# Shaping a minibinder for ribosomal protein bS16

A lone tyrosine sits on a strand at one side of this binding site, across from a helix studded with arginines. The target is bS16, a protein of the small ribosomal subunit in bacteria, and the binder is a 74-residue minibinder.

Target sequence: MAVHLRLARTGRHKRPMYRVVAADSRKARDGRFLEILGIFDPLKEAGVPELKQERVLNWLRHGAQPTVTVRTLLRRAGVWKQFEAEKAAQKKASAKS

Starting binder: SPSEEIFKLMEEFFKKLGEKLGDKAKKGLQEILNEFKRAREESEGEEESPEEVKVKFLIILTSFIKFLKNLENQ

Predicted starting complex, target first:
Amino acid sequence: MAVHLRLARTGRHKRPMYRVVAADSRKARDGRFLEILGIFDPLKEAGVPELKQERVLNWLRHGAQPTVTVRTLLRRAGVWKQFEAEKAAQKKASAKS
Amino acid sequence: SPSEEIFKLMEEFFKKLGEKLGDKAKKGLQEILNEFKRAREESEGEEESPEEVKVKFLIILTSFIKFLKNLENQ
């Protein structure tokens, strides 16, 4: 199953907002997503989303591919740096064997 | 494709905008644009929907406006 991390539009009347979601790339058209990972208001925080960091990291560990825009948002939120640090630590730990 | 057409228009807009800016503002805009260019280069051909390209445009604009406000306070 190919999973993407992408934006999905949502929001209240006259105030559109976006969710960061995990979705199956083959079924993105039917509007179902696997998990809501956070919320992003492009008008308030200049592109810094509120994220469920551990849930995002879990999807990334399992090979989920963020879109270009989501990757930038993860980087701004510091989640991408954490993911890279975890990968480096894991590689070092596995080298002990 | 519609996403590629919108993306090209966005790039042309920011290029022309940069030509009309003073040096500090142009540099700030370029740093924001480089942030997304890096993300694109790290992606292995991941397709963006037209909606996501529009959100990218909005993020660049709001980030640049924030940069200009901070520049004004220097």

Every structure here is computed rather than measured, as is every gain, loss or tie.

The binder's second helix lies along target residues V68 to R76. A loop leads to its third helix, which reaches the target's L7, Y18 and P42. Each candidate adds substitutions to the running best and is compared with it.

## T62V/N70K

What do two substitutions late in the third helix do? T62V/N70K is expected to help, and becomes the running best. Binder T62 hydrogen bonds to the backbone of target P42, whereas valine only grazes P42 and L43. Position 70 makes no lasting contact before or after. Valine may suit those nonpolar neighbors, but the contacts do not explain the gain or assign it to either change.

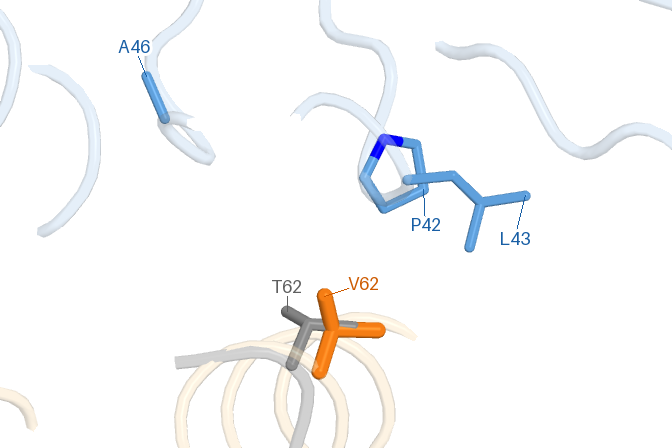
T62V beside target P42, L43 and A46, with the old side chain gray, the new one orange and target residues blue. The close-ups each come from a single predicted structure, whose polar contacts are dashed; only those that persist from model to model count as bonds in the text.

## V53M

What about methionine earlier in that helix? V53M is expected to help too, and is carried forward. Neither side chain holds a contact with the target, and binder E46 stops touching target Q65. Methionine generally favors helices more than valine does, which could matter, but the interface offers no explanation.

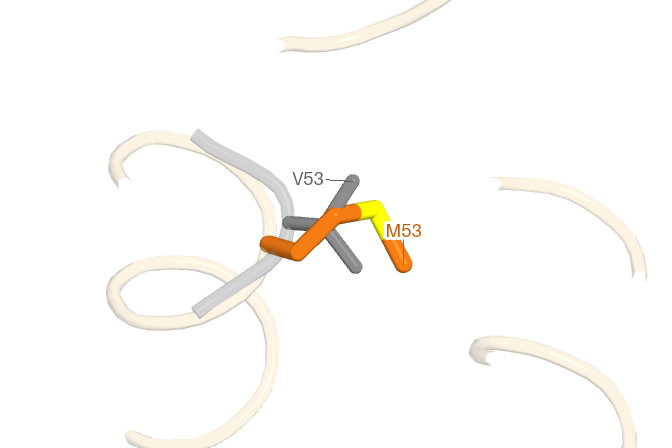
V53M, with no target residue near enough to draw.

## R40F

How does an aromatic ring fare in the second helix? R40F is expected to hurt, so it is set aside. Arginine rests against target V68, while phenylalanine finds no steady partner in this candidate. Binder F36 also leaves target T72, and binder E48 loses its hydrogen bond to the backbone of target T69. Other contacts form, but apparently do not compensate.

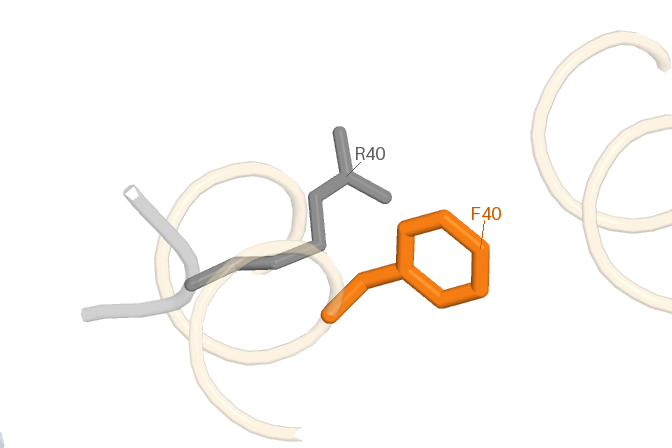
R40F, with the old binder laid onto the new pose and no target residue close enough to show.

## A39L/K56R

What happens with a larger side chain in each of these helices? A39L/K56R is expected to hurt badly. Binder A39 fits against target V68 and R71, but leucine meets T72 instead, and binder F36 and R40 lose their contacts. Position 56 only brushes target V68 and T69 either way. Crowding at 39 is plausible, though the pair cannot be separated.

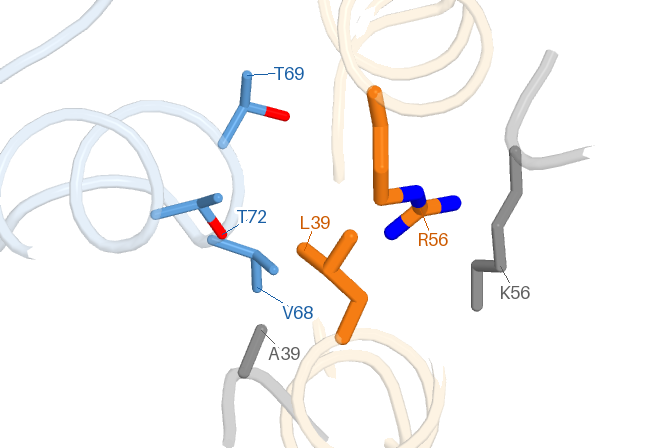
A39L/K56R near target V68, T69 and T72, with the old binder laid onto the new pose.

## E51L/E52V

What if two glutamates early in the third helix turn hydrophobic? Expect E51L/E52V to hurt a great deal. Binder E51 hydrogen bonds to target Y18, and E52 to target T67 and the backbone of L7. Neither replacement side chain can make such bonds, which may be why the binder can no longer be placed with confidence.

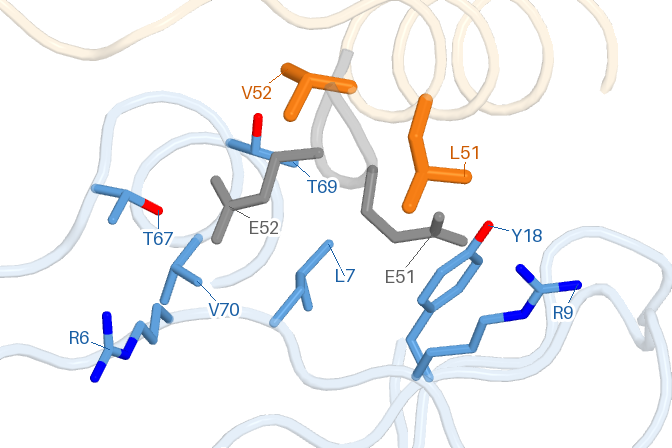
E51L/E52V among target residues including L7, R9, Y18 and T67.

## E46R/E51D

And a charge reversal in the loop, paired with a shorter acid? E46R/E51D is expected to hurt severely. Binder E46 skims target P66 and T67, while arginine brings its positive charge close to target R71. Aspartate at 51 loses the bond to target Y18 and only grazes R9. Repulsion and lost reach could both contribute.

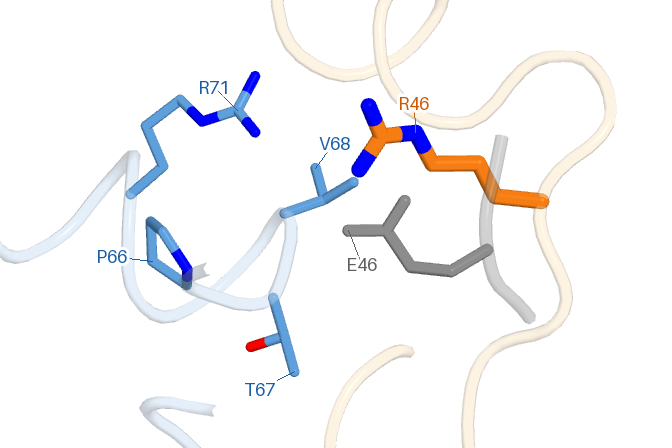
E46R near target P66, T67, V68 and R71.

## E35A/E46L

How does removing acids from the second helix and loop turn out? E35A/E46L is expected to hurt considerably. Binder E35 forms a salt bridge with target R76, which alanine cannot do. Leucine at 46 gains contact with target H4 and Q65, but the whole binder shifts. The new packing seems too little to offset these changes.

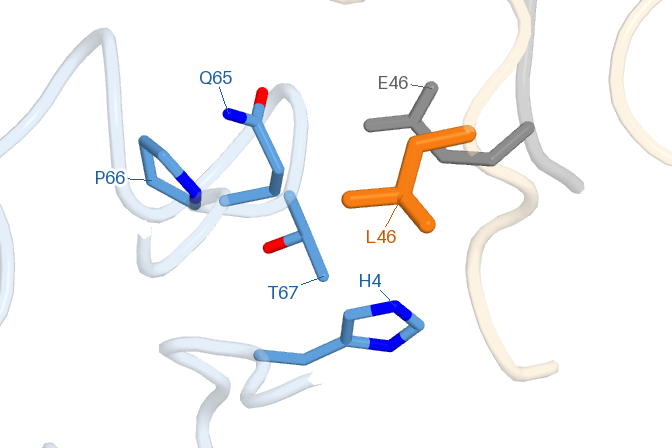
E46L with target H4, Q65, P66 and T67.

## E42Q/E48L

What follows from neutralizing another pair of glutamates there? E42Q/E48L is expected to hurt sharply. Binder E42 pairs with target R75, while E48 hydrogen bonds to both the side chain and backbone of target T69. Glutamine lacks the charge and leucine the bonding groups, a likely reason that no reliable binding arrangement emerges.

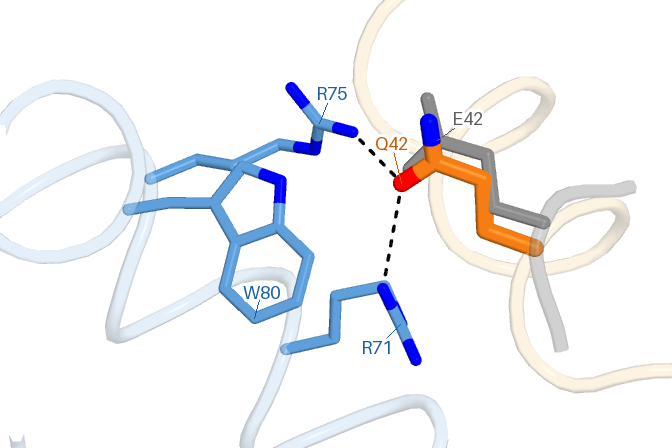
E42Q beside target R71, R75 and W80.

## R40F/K56M

What does phenylalanine at 40 do alongside methionine at 56? R40F/K56M is expected to help, and becomes the new running best. This time F40 takes over arginine's contact with target V68, and M56 presses on that valine where lysine hardly reached it. Binder E48 adds a hydrogen bond to V68's backbone, and binder E42 a salt bridge with target R71.

R40F alone hurt in the same background, so K56M makes the difference, either by itself or in partnership with the ring. Two hydrophobic side chains may cover the valine better than two charged ones.

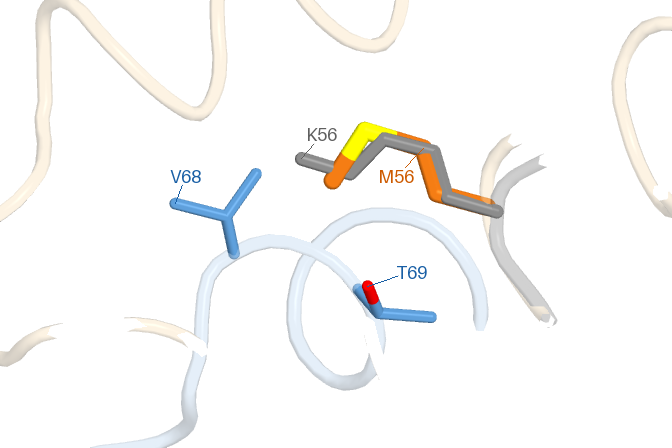
K56M next to target V68 and T69.

## E46S/E48V

What do smaller, uncharged loop residues bring? E46S/E48V is expected to hurt. Binder E46 now leans on target H4, a contact serine gives up. Valine at 48 still touches target V68 but loses the hydrogen bonds to V68 and T69. Binder E52 also moves from target L7 toward T69, suggesting that the loop helps position its neighbors.

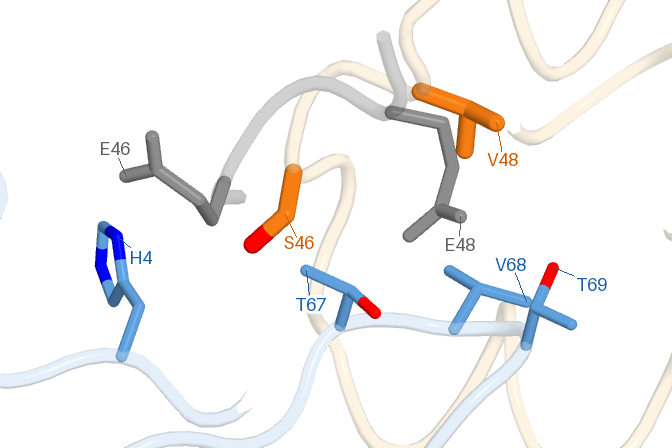
E46S/E48V with target H4, T67, V68 and T69.

## E48R

How does reversing the charge at 48 play out? The expectation is that E48R hurts. Arginine only grazes target V68 and keeps none of glutamate's hydrogen bonds, while binder E51 loses target Y18. Backbone NH groups at the start of a helix, such as those of V68 and T69, favor an acceptor. That could explain why arginine, valine and leucine at 48 all appear in weaker candidates.

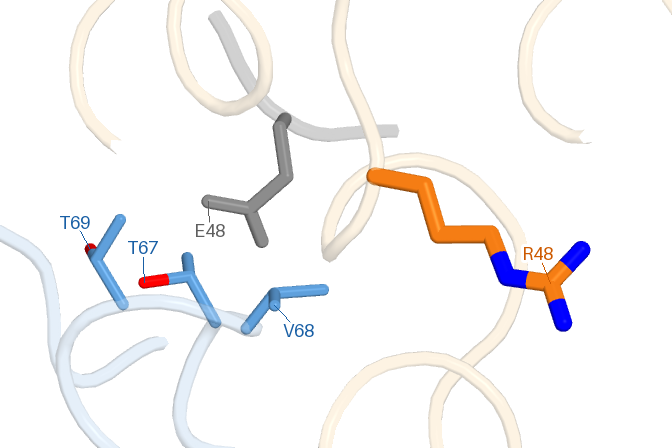
E48R near target T67, V68 and T69.

## E52D

Does side-chain length matter at 52? E52D is expected to hurt. Aspartate keeps the charge and the hydrogen bonds to target T67 and T69, but loses the one to the backbone of L7. Being one carbon shorter, it probably cannot span both the target's strand and its loop.

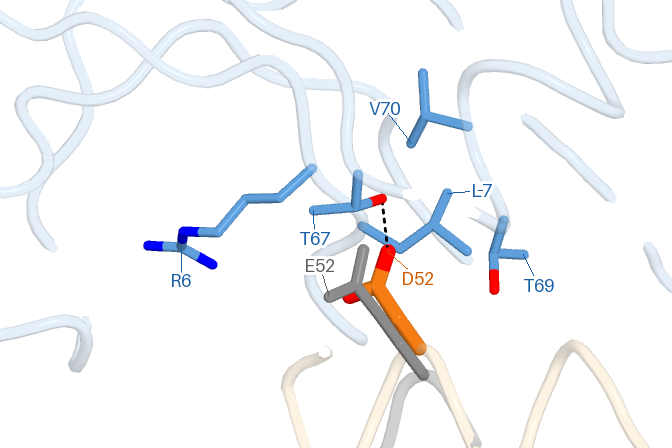
E52D among target R6, L7, T67, T69 and V70.

## F36Y/R38K

What about two conservative substitutions in the second helix? F36Y/R38K is expected to hurt. Tyrosine keeps phenylalanine's contact with target T72 and adds V68, while binder A39 and M56 both lose V68. Lysine at 38 sits by the like charge of target R75, just as arginine does. Disturbed packing around the valine may be the cost, though neither change is tested alone.

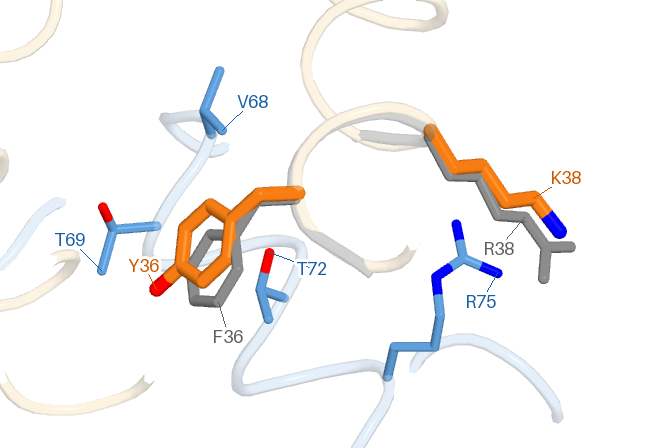
F36Y/R38K with target V68, T69, T72 and R75.

## F36R

What does arginine do at 36? F36R is expected to make little difference, and the running best stays. Contact at this position moves from target T72 to V68. Binder E35 picks up T72, while binder E42 loses its salt bridge with target R71. Gains and losses may cancel, and the ring appears dispensable.

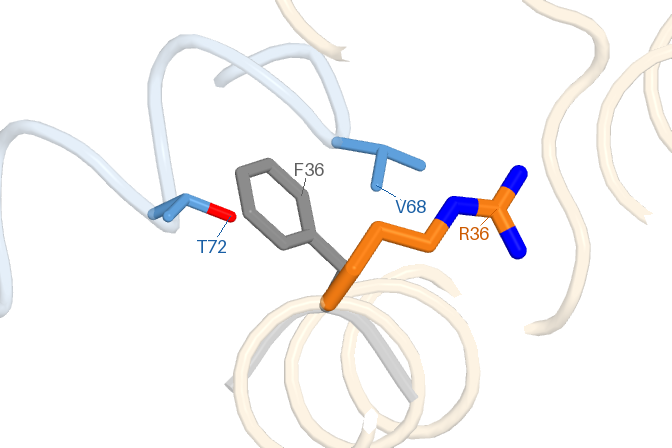
F36R beside target V68 and T72.

## E52R

How does a positive charge fare at 52? E52R is expected to hurt greatly. Glutamate links target L7 and T67 through hydrogen bonds, whereas with arginine the model finds no trustworthy placement for the binder. Together with the aspartate and valine candidates, this suggests a need for an acceptor with glutamate's reach.

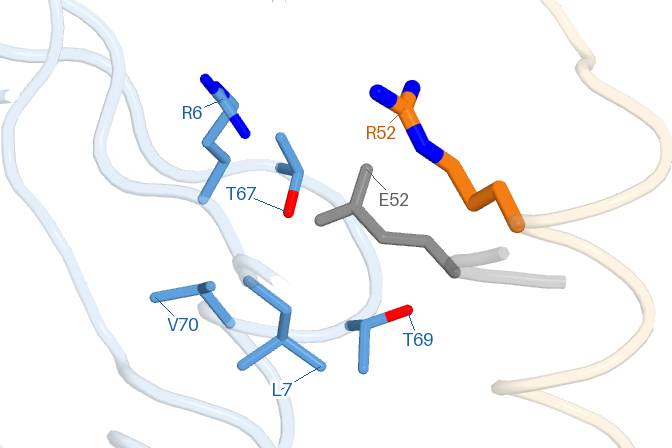
E52R among target R6, L7, T67, T69 and V70.

## E35D/A39Y

What comes of shortening 35 while enlarging 39? E35D/A39Y is expected to hurt substantially. Aspartate loses the salt bridge to target R76. Tyrosine spreads beyond alanine's contact with target V68 onto R71, T72 and R75, while binder E42 loses its bridge to R75. The bulky ring may obstruct that pairing, but either substitution could account for the loss.

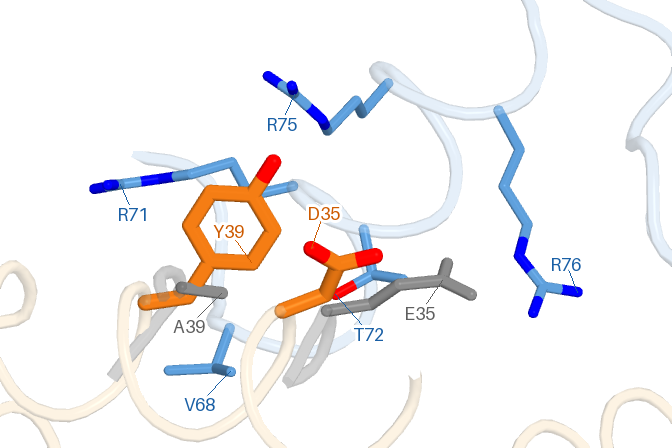
E35D/A39Y with target V68, R71, T72, R75 and R76.

## The design with R40F/V53M/K56M/T62V/N70K

The best design overall carries these five substitutions. It is predicted to bind far better than the starting binder, with a confidently modelled interface.

Final binder: SPSEEIFKLMEEFFKKLGEKLGDKAKKGLQEILNEFKRAFEESEGEEESPEEMKVMFLIILVSFIKFLKKLENQ

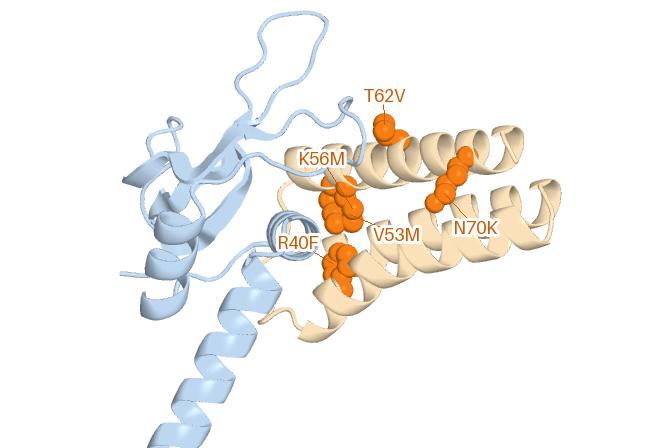
The final complex, with the target pale blue, the binder pale orange and side chains that differ from the start as orange spheres.

## What bS16 asks of a binder

The predictions favor glutamates at the binder's polar contacts. The clearest cases, tested singly, are E48 against target V68 and T69, and E52 between target L7 and T67. Paired substitutions also support keeping E51 for target Y18, E35 for R76, and E42 for R71 and R75.

Around target V68, they favor hydrophobic F40 and M56 together, with a small alanine at 39. Binder V55, L58 and I59 supply nonpolar packing against target L7, Y18, F40, P42 and L73, although none of the three is varied. Position 36 tolerates arginine, and M53 and the V62/K70 pair are favored for reasons the contacts leave open.

The predictions argue against shortening, neutralizing or reversing the interface glutamates, and against F40 while 56 is still lysine. Bulk at 39 and replacements for binder E46 also look unpromising, though both are only tried alongside other changes.